Researcher: How does a small helical protein cover a patch of greasy side chains while accommodating the charges around it? That is the problem posed by this site on BraF-3, the ATP-binding protein of an archaeal branched-chain amino acid ABC transporter.

The target sequence is: MLRVIDLSKVYNGNVVLRGINLEVEGFVGIFGPNGSGKSTLLKIIAGLEKPTCGRIIFEGEDITAMKAEKIARMGISMVFQISRPFKNLSVVENIATPLLLSKRYREAMERAEEICEFVGLDALKEERAGKLSQGELRLLEIGRALAMQPKLLLLDEPFSGLDVENARRVRRILRKIKKEGVPALITAHRMKLLRDLADKSYEMRGGKLAEG

The starting 64-residue minibinder is: MSRIERLRRRLEDLERRAAGLSEEIRNEVRILREVFNAVLEDEGYIPFYRLIADGAEKEMEEEE

Co-folded model of the target and the binder:
């Protein structure tokens, strides 16, 4: 379980997050316009940026000052809004990259193939990632994050830029992840993208959260 | 030792050993080289690399 306690963030005098309080169990959604602070909140939880004040508690530990690498070891994985595939590697090789830093090649590739099937990319597992459509890249990014065996999944605008068919594919995979019991914090620009997926949703406006 | 320096060392070691070795080792070298090159070419890959669960910073040192 994740708890965010009175969390604020100021960039060069500009207040981006204003006393955020949030608990994440199951699937929690945050919707709001671009620039409202959603990505900043996720980056701070992941340890990529530090809050100006406030605290973050994950599984009973204060992670506020921890390095991003240690937070990832505790089981927090993030899917970024902007895709960064390794374009010259295959789909399955991309999904294997997080595993290869700690596991032998065969073990990493076997797990990556299981994940390819899970995210619906099995038919494309040998394709170069540079040839994937935007929707396929989103599924690849989710697969790469799953390779980290997350206890909490942070998803930054996972539906952004997707047509109806690809958004449905992403929703289906997120529902499978939910059924597996993996909690998630998901951002979106509109509430309707979170409907029937998130157990609870909040609106972020001007760096503040309100129940949606 | 930085995470990038450990990746560089692992890559160099694998490359040295890959000549005349199994396809699995050659493939691992190729994959890690692509990861390394991407990180060098685009700083936008750095956040992704930091979030790879290298919870084995101590464990990796012990396994070397």
């Amino acid at each position: 379980m994740l708890r965010v306690i009175d969390l604020s963030k100021v960039y060069n005098g500009n207040v981006v997050l204003r006393g955020i309080n949030l608990e994440v169990e199951g699937f929690v959604g945050i919707f709001g316009p671009n620039g409202s602070g959603k990505s900043t909140l996720l980056k701070i939880i992941a340890g990529l940026e530090k809050p100006t004040c406030g605290r973050i508690i994950f599984e009973g530990e204060d992670i506020t000052a921890m390095k991003a690498e240690k937070i990832a070891r505790m089981g927090i994985s993030m899917v970024f809004q902007i895709s960064r595939p390794f374009k010259n590697l295959s789909v399955v090789e991309n999904i294997a990259t997080p595993l290869l830093l700690s596991k032998r090649y065969r073990e990493a590739m076997e797990r990556a193939e299981e994940i390819c099937e899970f995210v619906g990319l099995d038919a494309l597992k040998e394709e170069r990632a540079g040839k994937l459509s935007q929707g396929e890249l989103r599924l690849l990014e989710i697969g790469r994050a799953l390779a980290m065996q997350p206890k909490l999944l942070l998803l930054d605008e996972p539906f952004s830029g997707l047509d109806v068919e690809n958004a449905r594919r992403v929703r289906r995979i997120l529902r499978k992840i939910k059924k597996e019991g993996v909690p998630a914090l998901i951002t979106a620009h509109r509430m309707k993208l979170l409907r029937d997926l998130a157990d609870k949703s909040y609106e972020m406006r001007g760096g503040k959260l309100a129940e949606g | 030792m930085s995470r990038i320096e450990r990746l560089r060392r692992r890559l160099e070691d694998l490359e040295r050993r890959a000549a005349g070795l199994s396809e699995e080792i050659r493939n691992e070298v190729r994959i890690l080289r692509e990861v390394f090159n991407a990180v060098l070419e685009d700083e936008g890959y750095i956040p992704f690399y930091r979030l790879i669960a290298d919870g084995a910073e101590k464990e990796m040192e012990e396994e070397e």

Modeller: It faces the site mainly with helices 2 and 3. Every structure and outcome here is predicted, and none is measured.

Researcher: What happens when the binder gets E28S in helix 2 and I52E in helix 3?

Modeller: The modelled interaction gets weaker. Binder Ile52 originally rests against target Pro98 and Met148, while Glu28 grazes target Leu100 and Tyr105. The mutant cannot be placed reliably. A carboxylate among nonpolar neighbours is plausibly costly, but either mutation could be responsible. The starting sequence remains the working design.

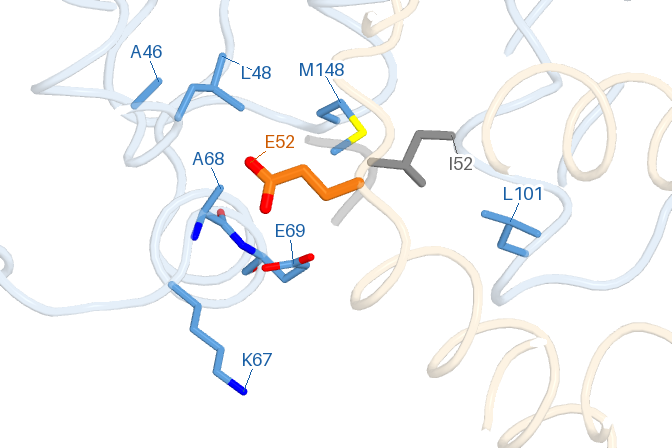
I52E overlaid on the earlier pose near target Leu101 and Met148, with the old side chain gray, the new one orange and target residues blue. In every panel, a dashed line is a polar contact in that particular model; a bond that most other predictions lack is treated as absent in the text.

Researcher: And I52V alone?

Modeller: Predicted binding is about unchanged. Valine keeps isoleucine's branched, nonpolar character with one carbon fewer. The pose is uncertain, so I cannot say whether it still reaches target Pro98 and Met148. Isoleucine stays.

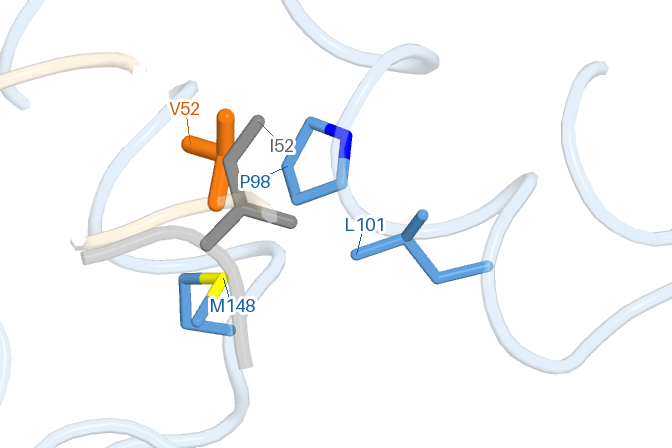
I52V beside target Pro98, Leu101 and Met148.

Researcher: What about F48L, in helix 3?

Modeller: That is expected to enhance affinity. Leucine meets target Phe86 and Arg144, just as phenylalanine does, and binder Arg50 gains contact with the target's own Leu48. Perhaps the smaller, more flexible side chain lets the helix settle more comfortably. F48L joins the working design.

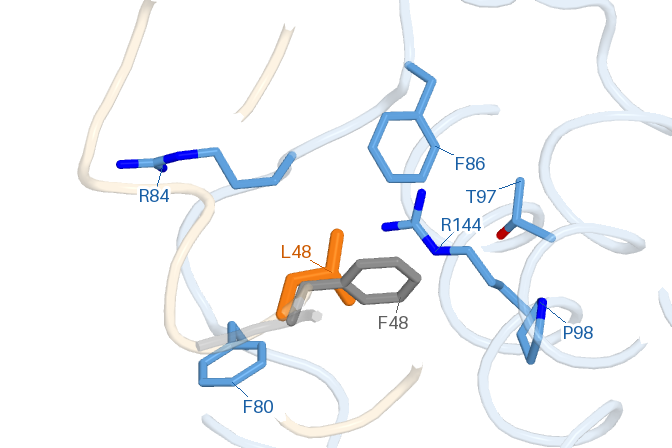
F48L among target Phe80, Phe86, Thr97 and Arg144.

Researcher: How do L32M, A38K, L48Y and G55I fare together?

Modeller: They come out far behind in the prediction, with no dependable pose, and are dropped. Binder Ala38 and Leu48 both lie against target Phe86 beforehand, while Leu32 and Gly55 skim target Leu101. Lysine, tyrosine and isoleucine may crowd this face, though their effects cannot be separated.

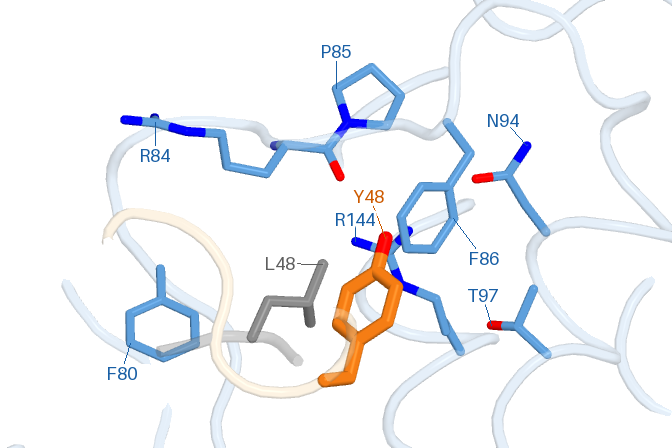
L48Y superimposed on the earlier pose, with target Phe80, Phe86 and Arg144.

Researcher: Suppose helix 3 takes L48F, R50Q, D54E and K58E.

Modeller: The set is expected to hurt, so it is not kept. Gln50 touches target Met148 in place of arginine's salt bridge to target Glu69. Glu54 still meets target Arg73 but without aspartate's salt bridge, and Glu58 loses touch with that arginine. The binder shifts, leaving Phe48 without a consistent partner. Lost charge pairing and looser packing may both contribute.

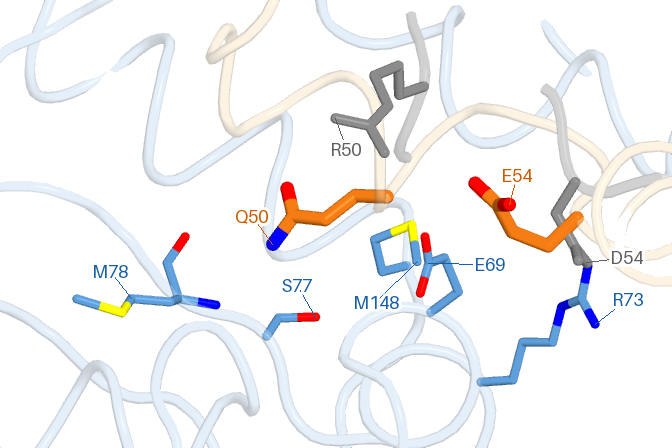
R50Q and D54E near target Glu69, Arg73 and Met148, with the old binder overlaid on the new pose.

Researcher: What do E24N in helix 2 and Y49A in helix 3 do?

Modeller: The modelled interaction gets much stronger, and both enter the working design. Asn24 stays against target Tyr105 but gives up glutamate's salt bridge to target Arg106. Position 49 has no lasting contact before or after. The binder repositions: its Glu28 hydrogen-bonds to the backbone of target Tyr105, and its Ile31 gains target Thr97 and Tyr105, while some other contacts lapse. This new seating may explain the gain, but neither mutation can take sole credit.

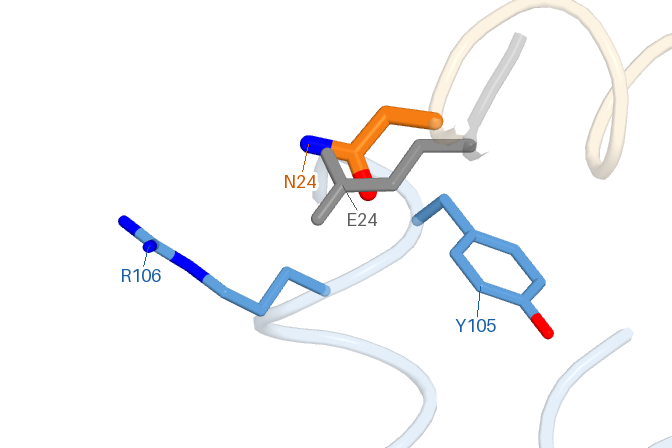
E24N beside target Tyr105 and Arg106.

Researcher: What does R50M do from there?

Modeller: It is expected to reduce affinity and is set aside. In the current pose binder Arg50 has no regular partner, and methionine only brushes target Glu69. Farther along the helix, Glu62 loses its salt bridge to target Arg104, which the local contacts do not explain.

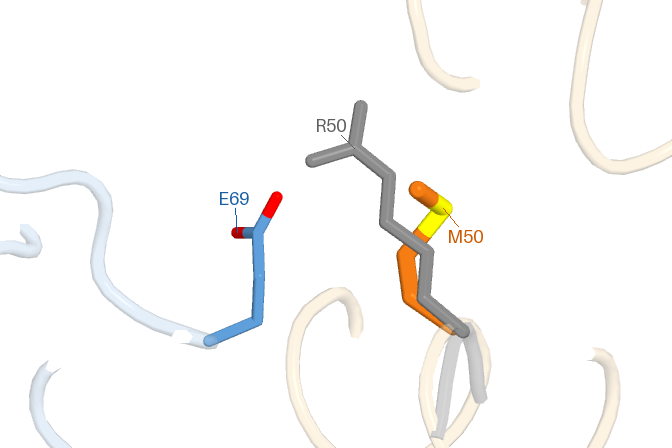
R50M near target Glu69, with the old binder superimposed on the new pose.

Researcher: And E59M with E62S, near the end of helix 3?

Modeller: This mutant is much less likely to bind, by the model. Met59 lies against target Arg104 as Glu59 does, but Ser62 scarcely reaches it, whereas Glu62 forms a salt bridge. That arginine appears to favor acidic neighbours, and both glutamates stay.

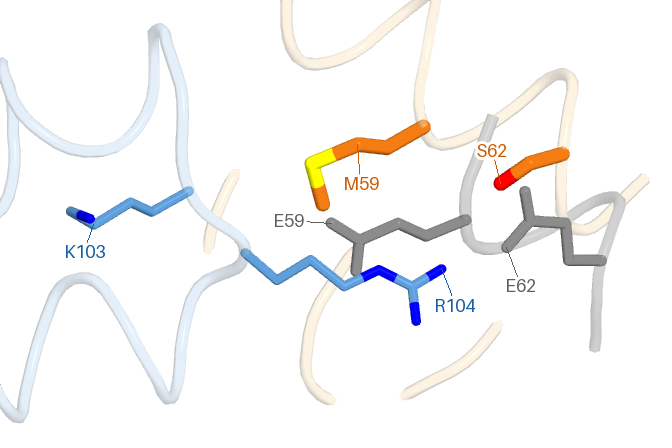
E59M and E62S beside target Lys103 and Arg104.

Researcher: What about L48F by itself?

Modeller: It falls far behind in the prediction. Binder Leu48 now sits against target Leu101, whereas phenylalanine reaches target Phe80 and Arg144 in a shifted pose. Binder Glu28 loses its hydrogen bond, Ile31 leaves target Thr97, and Glu59 leaves target Arg104. The ring seems to fit only at the expense of contacts elsewhere, so leucine is retained.

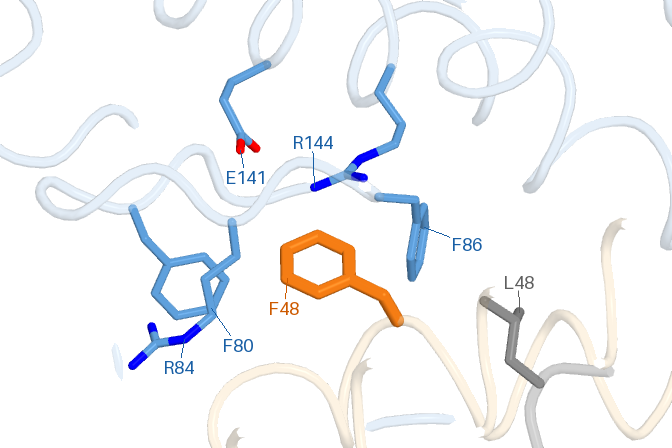
L48F near target Phe80, Phe86 and Arg144, with the old binder laid over the new pose.

Researcher: How about I31F, P47D, L48V and E62K?

Modeller: They are expected to reduce affinity sharply, and none is kept. Beforehand, binder Ile31 nestles among target Leu89, Thr97, Leu100 and Tyr105, Pro47 meets target Glu69, and Leu48 meets target Leu101. No trustworthy pose emerges for the mutant. Phenylalanine could be too bulky and valine too short, while Asp47 and Lys62 could repel target Glu69 and Arg104, respectively.

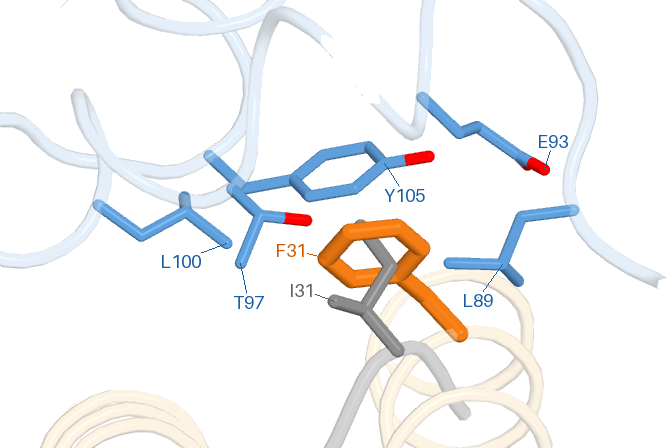
I31F among target Leu89, Thr97, Leu100 and Tyr105.

Researcher: What follows from Y45Q and E59D, both in helix 3?

Modeller: The modelled interaction becomes far weaker, and the binder's placement is unclear. Glutamine removes the ring that leans on target Phe86, and aspartate shortens the side chain reaching target Arg104. Either loss could matter. The working design is unchanged.

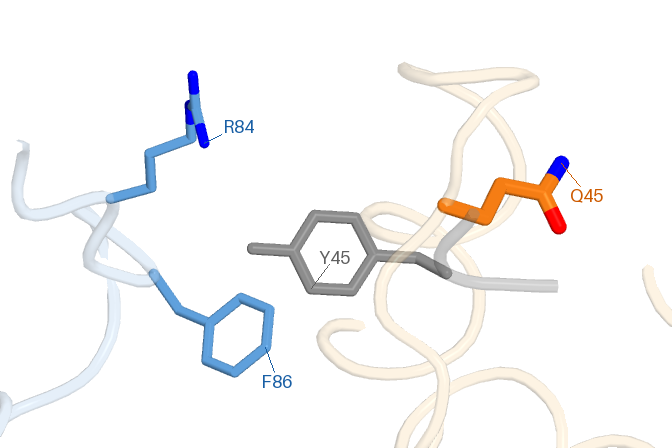
Y45Q overlaid on the earlier pose beside target Arg84 and Phe86.

Researcher: And R30K with I31T, in helix 2?

Modeller: That pair is expected to hurt a great deal and is discarded. Lys30 keeps the charge but not arginine's salt bridge to target Glu93. Thr31 retains only target Leu100 among isoleucine's partners, suggesting that a smaller, polar residue fills this hollow poorly. New contacts, including binder Asn24 with the backbone of target Arg106, apparently do not compensate.

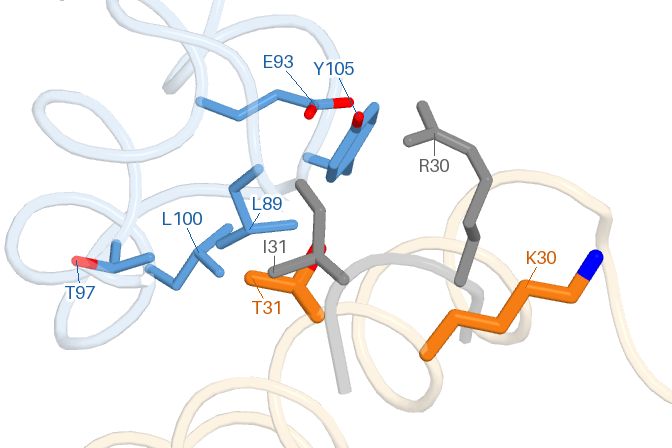
I31T and R30K near target Leu89, Glu93 and Leu100.

Researcher: What of N27A, E28A, L48F and L51N?

Modeller: By the model, binding becomes much less likely, so none carries forward. Ala27 still touches target Tyr105, but Ala28 cannot make glutamate's hydrogen bond to that residue's backbone. Phe48 trades target Leu101 for Phe86, Thr97 and Pro98. Asn51 stays on target Leu101 and hydrogen-bonds to target Arg73, while binder Arg30 loses its salt bridge. L48F is suspect given its result alone, but the others may contribute.

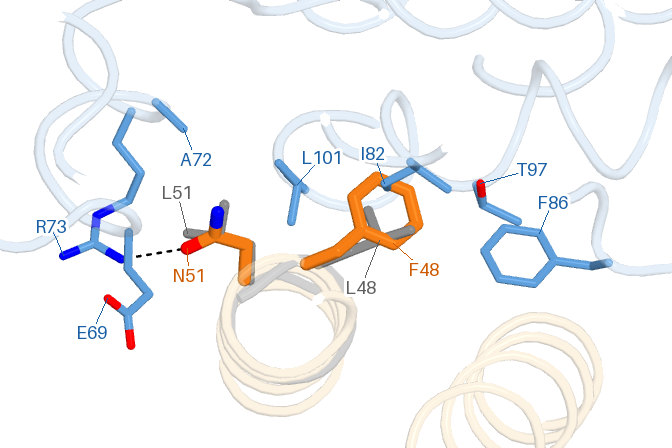
L48F and L51N near target Arg73, Phe86 and Leu101, with the old binder placed on the new pose.

Researcher: Consider R3V in helix 1, with N24D, N27A and V29L in helix 2.

Modeller: The prediction puts this mutant far behind, and the working design stands. Binder positions 3 and 29 have no persistent contacts either way, and Ala27 still meets target Tyr105. Asp24 adds a salt bridge to target Arg106, but the binder moves, losing Glu28's hydrogen bond and Ile31's contacts with target Thr97 and Tyr105. This resembles the earlier Glu24 pose, so an acid here may encourage a poorer seating.

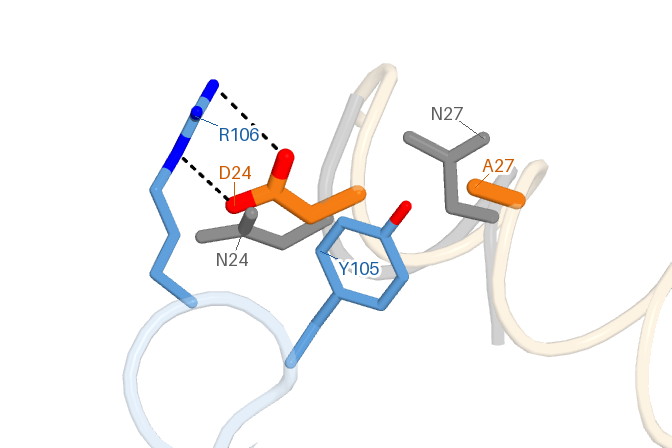
N24D and N27A beside target Tyr105 and Arg106.

Researcher: What about R6Q in helix 1, with E43Q, R50M and I52V in helix 3?

Modeller: Together they are expected to help, and all are adopted. Positions 6 and 43 make no sustained contact before or after. Met50 rests on target Glu69 where arginine is unengaged, and Val52 sits against target Thr97 and Leu100, which isoleucine only grazes. Binder Arg3 and Glu41 gain salt bridges to target Glu69 and Arg84, respectively. Since R50M alone is predicted to hurt and I52V is neutral in the starting design, the benefit may depend on the combination or on the glutamines.

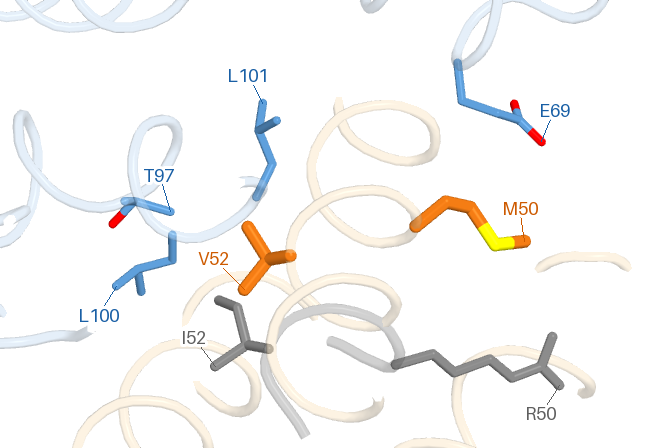
I52V and R50M near target Glu69, Thr97 and Leu100.

Researcher: Which design is best overall?

Modeller: The one carrying R6Q, E24N, E43Q, F48L, Y49A, R50M and I52V. It comes out far ahead of the start in the prediction, with a confidently modelled interface.

Its sequence is: MSRIEQLRRRLEDLERRAAGLSENIRNEVRILREVFNAVLEDQGYIPLAMLVADGAEKEMEEEE

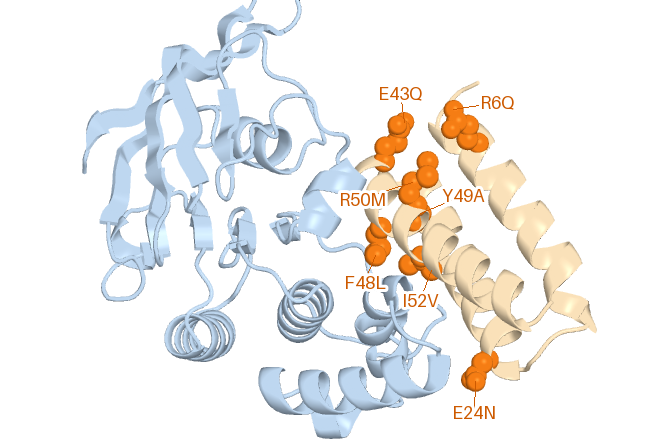
The final complex, with the target pale blue, the binder pale orange and side chains that differ from the start as orange spheres.

Researcher: So what does this target want from a binder?

Modeller: The predictions favor an aliphatic centre of moderate size: Ile31 among target Leu89, Thr97, Leu100 and Tyr105, Leu48 against target Phe86, Thr97 and Pro98, and binder Leu51 and Val52 alongside. Around it, they favor neutral Asn24 beside target Tyr105, Glu28 bonding to that tyrosine's backbone, and Tyr45 against target Arg84.

Complementary charges line the modelled rim: binder Arg3 with target Glu69, Arg30 with target Glu93, Glu41 with target Arg84, Asp54 with target Arg73, and Glu59 and Glu62 with target Arg104.

The clearest thing to avoid is phenylalanine at binder position 48. Combined mutants also argue, less directly, against aromatic or polar residues at 31, acids at 24 or 52, and removing the acids at 59 and 62. An added contact is worth having only if the rest of the interface stays seated.